# Reshaping a nanobody against a DUF982 protein

Our target was a DUF982 domain-containing protein from Labrys, possibly just one domain of it. The site was a mostly helical surface mixing hydrophobic and charged side chains.

The target sequence: MSTIPFHHPVSFRLGKGRVVVVRSVQEALDFLDNRWPEVGDDLYIAARSACLEALMDPGKAKAARYAFIDALGEAGLEPAFEFGFMAAMANSSRHRMSS

The starting nanobody: QVQLVESGGGLVQAGGSLRLSCAASGSTSSFNAMGWYRQAPGKERELVAAIFNTGLTIYADSVKGRFTISRDNAKNTVYLQMNSLKPEDTAVYYCNFLNIIKPPGSISLQQYWGKGTPVTVSS

Folding the sequences together gives this model.
């Protein structure tokens, strides 16, 4: 079984309180193809293409991870770092709305 | 057991053309992606072009506009038409076929590699 791991997992909230953790290019592609909550816009298309490219070129896994994070933001599925990390970040500085 | 057989490599003068072919034997299943990689002496192997069963094609920047990847699904064959060849295209070209396998609860990849076909572009 040949998995192309992300250097760091991507975590995000889906629905009420459920956190999804995506650890690989294959898991990201599965989510994009089978569990995406909305019809995709430009960043969804770019993420899907970047994940497919990373299947053929594993050196592109980092780029695919960033493209996937960007698509999550476009869909309103804000990435949640690990809960402990997220709590520490929130306590150290107040989150400010950005565009 | 799947075996990939490349053909079409050889020696060609700069500006010339070659057409590479790669056929899978031992399987009638379609593949999710088919592609070509190359490795020049002293360099790392790099993706040249890939074509997915979704219609997506990918090209390295150095070959865009000169190379065209295509497939014949009925024959499980991928082609690389290489036009306007340059000495920097000299490399061993490897085909790669990819299946995405979805067992319950996970996704995994199964890759197959050809033995490689040398391409030499003389100036």
């Amino acid at each position: 079984m040949s998995t192309i791991p992300f250097h760091h997992p991507v975590s995000f909230r889906l629905g009420k309180g459920r956190v999804v953790v995506v650890r690989s290019v294959q898991e990201a592609l599965d989510f994009l193809d089978n569990r995406w909550p909305e019809v995709g816009d430009d960043l969804y298309i770019a993420a899907r293409s970047a994940c497919l490219e990373a299947l053929m070129d594993p050196g592109k896994a980092k780029a695919a991870r960033y493209a996937f994070i960007d698509a999550l933001g476009e869909a309103g599925l804000e990435p949640a770092f690990e809960f402990g990390f997220m709590a520490a970040m929130a306590n150290s500085s107040r989150h400010r709305m950005s565009s | 057991q799947v075996q990939l057989v490349e053909s079409g490599g050889g020696l060609v003068q700069a500006g010339g053309s070659l057409r590479l072919s790669c056929a899978a034997s031992g399987s009638t299943s379609s593949f999710n992606a088919m592609g070509w990689y190359r490795q020049a002496p002293g360099k790392e192997r790099e993706l040249v072009a890939a074509i997915f069963n979704t219609g997506l094609t990918i090209y390295a920047d150095s070959v865009k506009g000169r190379f065209t990847i295509s497939r014949d699904n009925a024959k499980n064959t991928v082609y690389l038409q290489m036009n306007s060849l340059k000495p920097e295209d000299t490399a061993v070209y490897y085909c790669n076929f990819l299946n995405i396998i979805k067992p319950p609860g996970s996704i995994s990849l199964q890759q197959y590699w050809g033995k490689g076909t040398p391409v030499t572009v003389s100036s």

Numbering ran sequentially along each chain, without an antibody scheme. At the outset, the binder's framework and CDR2 loop gathered around target Leu52, Glu53 and Met56, while CDR3 reached target Gln26, Asp30 and Leu55. All structures and binding effects were computed, and would need confirming by experiment.

## Ile107Leu

We began in CDR3, where Ile107 lay against target Gln26 and Asp30. In this binder, Ile107Leu was predicted to leave binding about the same. Leucine kept only the Asp30 contact, suggesting that touching Gln26 from here mattered little. The starting design remained the current lead.

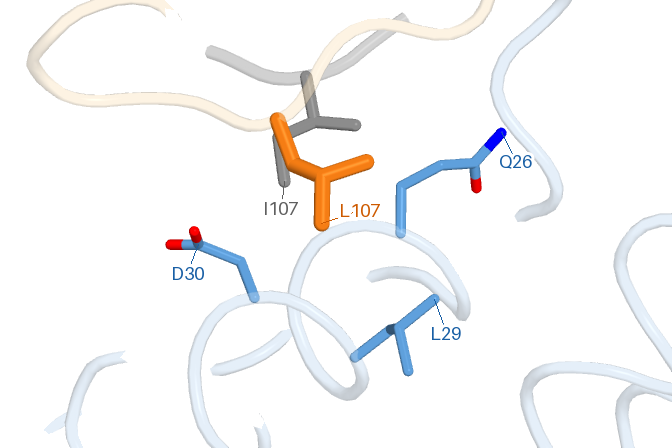
Ile107Leu, with the old side chain gray, the new one orange, and target Gln26, Leu29 and Asp30 blue. Only one of the repeated predictions is pictured each time, with dashes for its possible hydrogen bonds; the discussion ignores those that don't recur across predictions.

## Ile58His and Asn96Tyr

Ile58 in CDR2 rested on target Glu53, and Asn96 in CDR3 grazed target Met56. If the binder took on Ile58His and Asn96Tyr, its modelled engagement would likely be impaired. No reliable pose emerged to tell us why, and the pair was dropped.

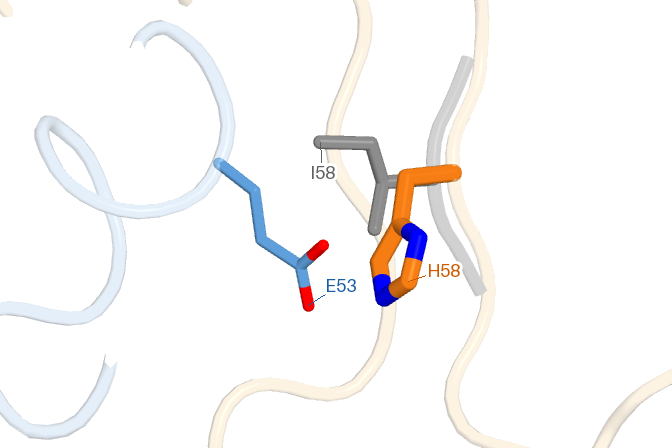
Ile58His, overlaid on the earlier pose beside target Glu53.

## Phe52Tyr, Thr54Asp, Ile58Tyr and Ile107Val

In CDR2, Phe52 covered target Leu52 and Met56, Thr54 brushed Arg48 and Leu52, and Ile58 met Glu53; Ile107 touched target Gln26 and Asp30. With these four mutations, affinity was expected to stay roughly put.

Asp54 formed a salt bridge with target Arg48 and CDR3 gained contacts, but Tyr58 only skimmed the target. Gains and losses may have cancelled, and none of the four was kept.

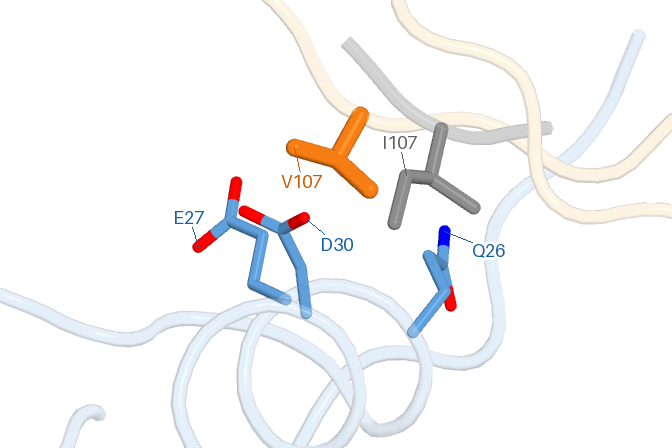
Ile107Val beside target Gln26, Glu27 and Asp30.

## Phe52Trp and Ile58Phe

Again, binder Phe52 sat on target Leu52 and Met56, and binder Ile58 on target Glu53. In this binder, Phe52Trp with Ile58Phe was predicted to boost binding greatly.

Both positions held their partners, while Trp52 added target Leu55 and Phe58 added target Ser49 and Leu52. The larger aromatic surfaces probably covered the hydrophobic patch more fully, though we could not divide the credit. This candidate became the current lead.

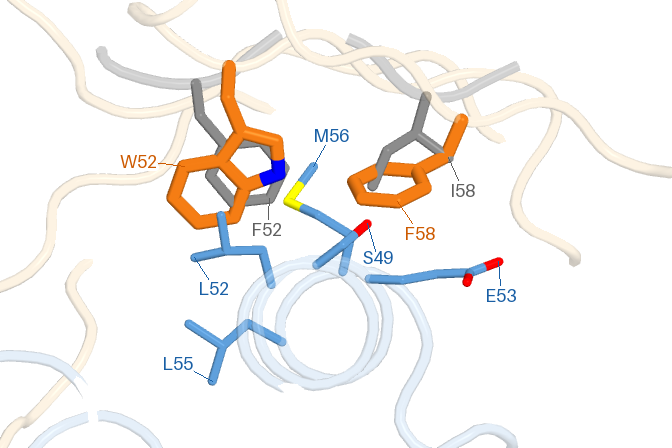
Phe52Trp and Ile58Phe with target Ser49, Leu52, Glu53, Leu55 and Met56.

## Met34Phe

Over in CDR1, Met34 scarcely reached target Met56. If the binder took on Met34Phe, its engagement was expected to be enhanced, and the mutation was carried forward.

The ring itself still hardly touched the target. Elsewhere, binder Leu98 met target Met1 and binder Lys102 formed a salt bridge with target Asp33, while some other contacts faded. The benefit may have come indirectly, through loop positioning.

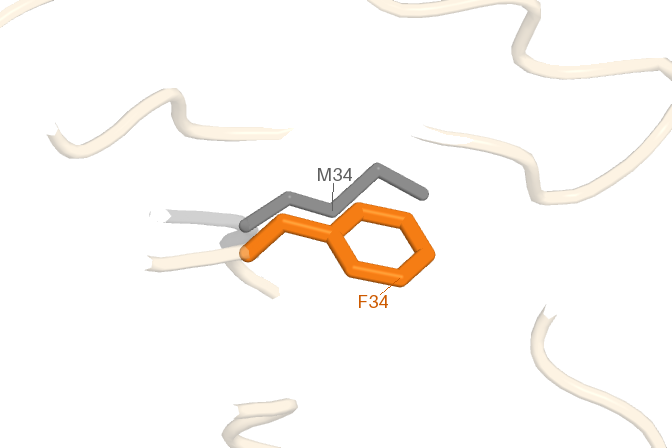
Met34Phe, with no target residue close enough to draw.

## Leu98Phe

Leu98 in CDR3 now nestled against target Met1 and Met56. In the event of Leu98Phe, computed affinity would probably decrease. Phenylalanine touched the same methionines, so the contacts offered no explanation; perhaps a flat ring fitted less comfortably. Leucine stayed.

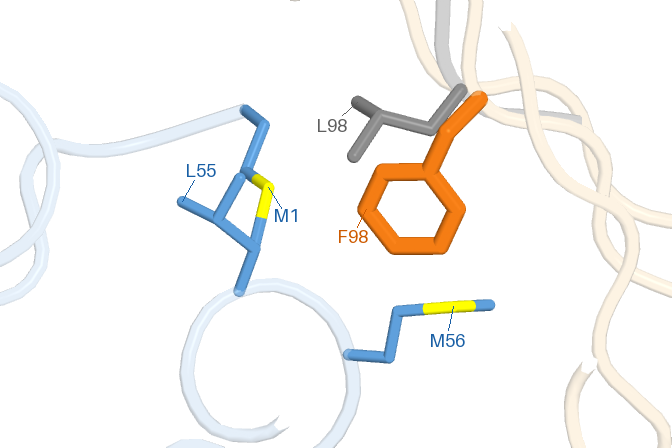
Leu98Phe with target Met1, Leu55 and Met56.

## Leu56His and Leu98Tyr

The binder's Leu56, in CDR2, leaned on target Leu52, and its Leu98 on those two methionines. Here, Leu56His with Leu98Tyr was predicted to reduce binding sharply. The candidate had no dependable pose and was discarded. Polar rings may have suited these greasy neighbours poorly.

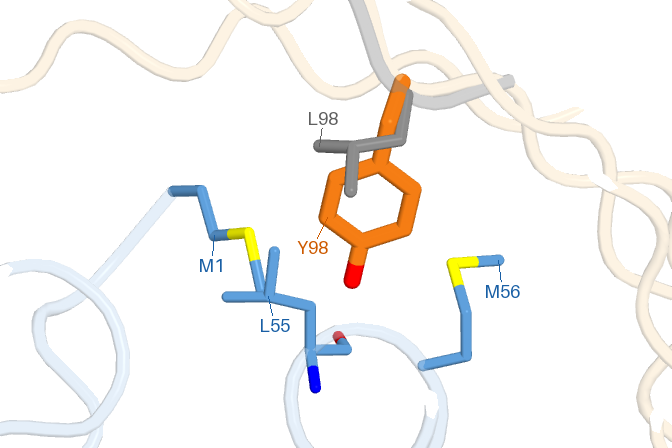
Leu98Tyr, overlaid on the earlier pose near target Met1, Leu55 and Met56.

## Trp52Gln, Leu98Met, Ser106Thr and Ile107Met

Trp52 spanned target Leu52, Leu55 and Met56. In CDR3, Leu98 met both target methionines, Ser106 brushed Asp30, and Ile107 lay on Leu29 and Asp30. If the binder took on all four mutations, its modelled engagement would be severely impaired.

No convincing pose remained, and the current lead stood. Losing tryptophan's broad face was a plausible cause, though it was not tested alone.

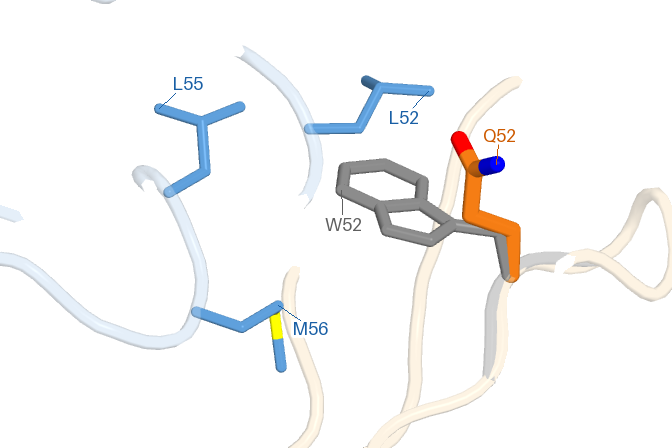
Trp52Gln, overlaid on the earlier pose against target Leu52, Leu55 and Met56.

## Ile100Thr, Gly105Leu, Leu109Phe and Gln111Thr

Within CDR3, Ile100 grazed target Leu29 and Leu55, and Gly105 grazed Asp30. Leu109 contacted target Met1, Gln26 and Leu55, with Gln111 also on Met1. With these mutations, affinity was expected to fall steeply. The candidate could not be placed reliably and was set aside; replacing a flexible glycine while resizing other side chains might have distorted the loop.

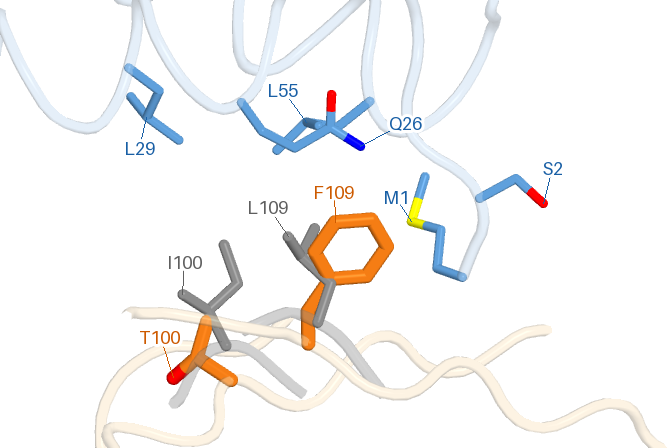
Leu109Phe and Ile100Thr, overlaid on the earlier pose near target Met1, Gln26, Leu29 and Leu55.

## Thr57Ala, Pro103Arg, Ile107Leu and Leu109Met

Thr57 in CDR2 and Pro103 in CDR3 had no lasting target partners. Ile107 touched target Leu29 and Asp30, and Leu109 touched target Met1, Gln26 and Leu55. In this binder, the four mutations boosted predicted binding, and all entered the current lead.

Leu107 and Met109 kept those partners, Arg103 just reached target Asn34, and Trp52 gained a hydrogen bond to the backbone of target Leu52. The interface may have settled more snugly, with no single mutation clearly responsible.

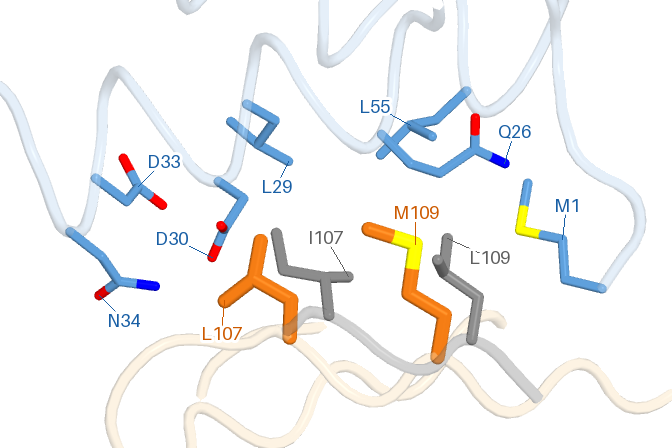
Leu109Met and Ile107Leu with target residues including Met1, Gln26, Leu29, Asp30 and Leu55.

## Leu98Tyr

By now, binder Leu98 touched target Leu55 as well as Met1 and Met56. If the binder took on Leu98Tyr alone, its engagement was predicted to be badly impaired. Tyrosine retained only Met56 and was rejected. Taken with phenylalanine's result, this suggested a space ill-suited to aromatic rings.

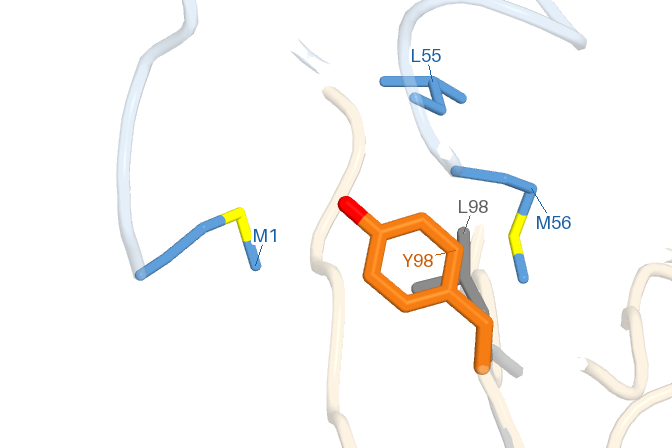
Leu98Tyr with target Met1, Leu55 and Met56.

## Phe31Lys, Trp52Phe, Phe58Leu and Leu98Phe

Phe31 in CDR1 joined Trp52 and Phe58 around target Leu52, while Leu98 held target Met1, Leu55 and Met56. In the event of these mutations, computed affinity would probably plunge. There was no trustworthy pose, and nothing was kept. Shrinking the aromatic cluster and removing tryptophan's hydrogen-bond donor likely compounded the cost of Leu98Phe.

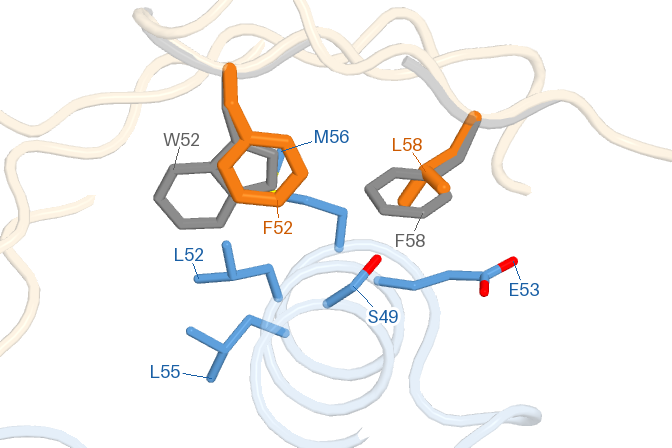
Trp52Phe and Phe58Leu, overlaid on the earlier pose along target Ser49, Leu52, Glu53, Leu55 and Met56.

## Leu56Lys, Phe58Val, Ser106Pro and Leu107Lys

Binder Leu56 now rested on target Ser49, and Phe58 on target Leu52 and Glu53. Ser106 skimmed target Asp30 and Asn34, and Leu107 covered Leu29 and Asp30. In this binder, the set was predicted to reduce binding drastically.

It yielded no credible pose and was dropped. Despite nearby target acids, the lysines apparently could not offset lost hydrophobic surface or a proline-constrained loop.

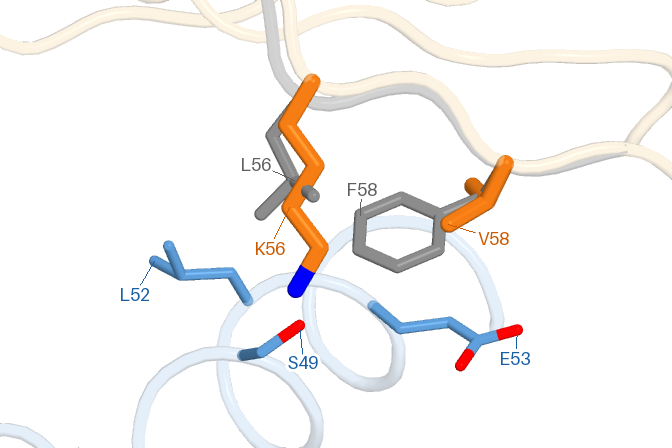
Phe58Val and Leu56Lys, overlaid on the earlier pose by target Ser49, Leu52 and Glu53.

## Ser108Ile and Gln110Thr

Neither Ser108 nor Gln110, both in CDR3, touched the target consistently. If the binder took on Ser108Ile and Gln110Thr, its modelled engagement would likely be enhanced, so both joined the current lead.

The new residues made no steady contact either, leaving the gain unexplained. One possibility was that their beta-branched side chains steadied an extended backbone around binder Met109.

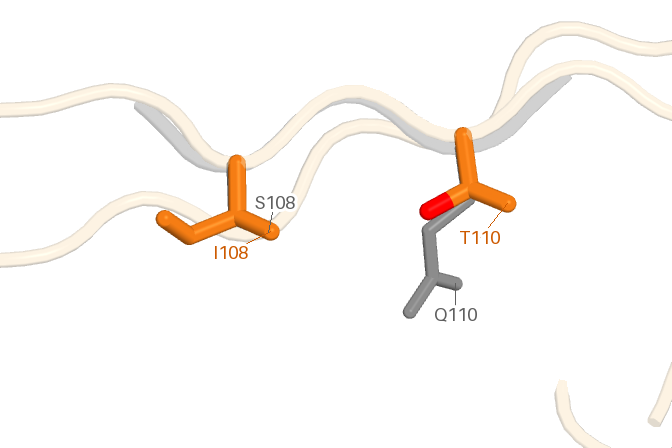
Ser108Ile and Gln110Thr, with no target residue near enough to draw.

## Phe34Trp, Leu56Ile, Asn96Val and Gln111Ser

This candidate spanned all three loops. Phe34 and Asn96 lightly touched target Met56, Leu56 met target Ser49, and Gln111 met target Met1. With these mutations, affinity was expected to decrease greatly. Lacking a reliable pose, we could not assign a cause, and the current lead held.

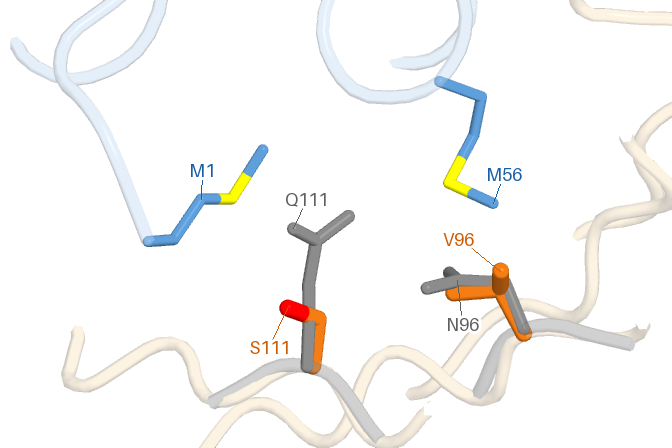
Gln111Ser and Asn96Val, overlaid on the earlier pose near target Met1 and Met56.

## Ile100Leu

Ile100 in CDR3 made only glancing contact with target Leu55. In this binder, Ile100Leu was predicted to reduce binding, so isoleucine stayed.

Leucine sat more firmly on Leu55, and other contacts appeared, including binder Lys102's salt bridge to target Asp33. But Leu98 lost target Met1 and Met109 lost target Gln26, which may have outweighed those gains.

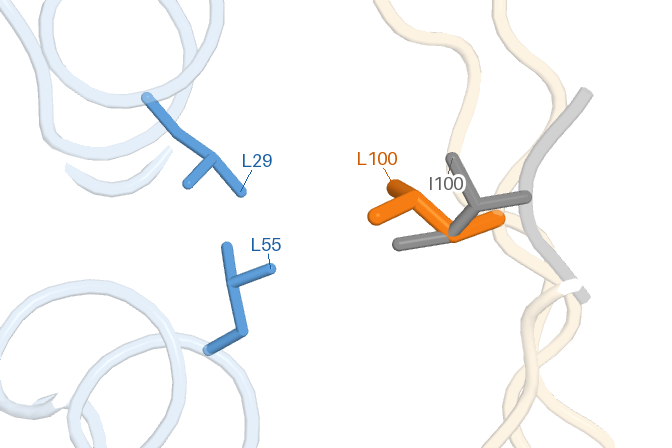
Ile100Leu beside target Leu29 and Leu55.

## What this target wanted

The best design, predicted to bind far better than the start, carried Met34Phe, Phe52Trp, Thr57Ala, Ile58Phe, Pro103Arg, Ile107Leu, Ser108Ile, Leu109Met and Gln110Thr.

Its sequence: QVQLVESGGGLVQAGGSLRLSCAASGSTSSFNAFGWYRQAPGKERELVAAIWNTGLAFYADSVKGRFTISRDNAKNTVYLQMNSLKPEDTAVYYCNFLNIIKRPGSLIMTQYWGKGTPVTVSS

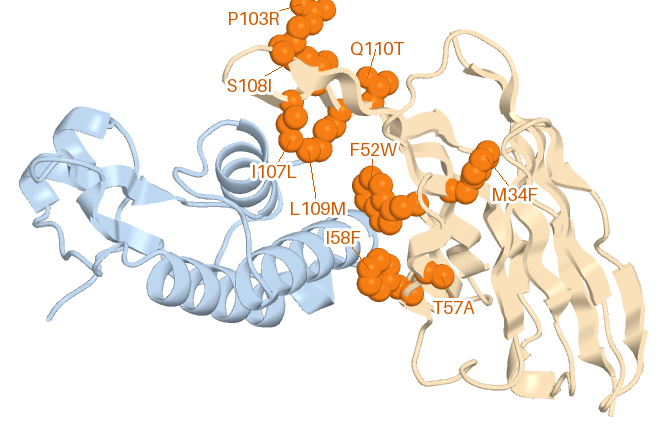
The final complex, with the target pale blue, the binder pale orange, and side chains changed from the start as orange spheres.

So what did the predictions favor? Chiefly, hydrophobic cover for target Leu52, Leu55 and Met56. On the binder, that meant large aromatics, Trp52 and Phe58, alongside Phe31, and an aliphatic leucine at 98. Binder Ala33, Leu47 and Ala50 surrounded target Met56, whose backbone accepted a hydrogen bond from Tyr37.

In CDR3, they favored nonaromatic hydrophobic residues at 107 and 109, facing target Met1, Gln26, Leu29 and Asp30, with Lys102 and Ser106 hydrogen-bonding to target Asn34 and Asp30. They also rewarded binder Phe34 and the Ile108 and Thr110 pair, despite little or no direct contact.

They disfavored phenylalanine or tyrosine at 98, leucine at 100, and combinations that shrank the side chains at binder positions 52 or 58. An added salt bridge was no guarantee of better predicted binding; preserving the close fit over the hydrophobic patch appeared the safer guide.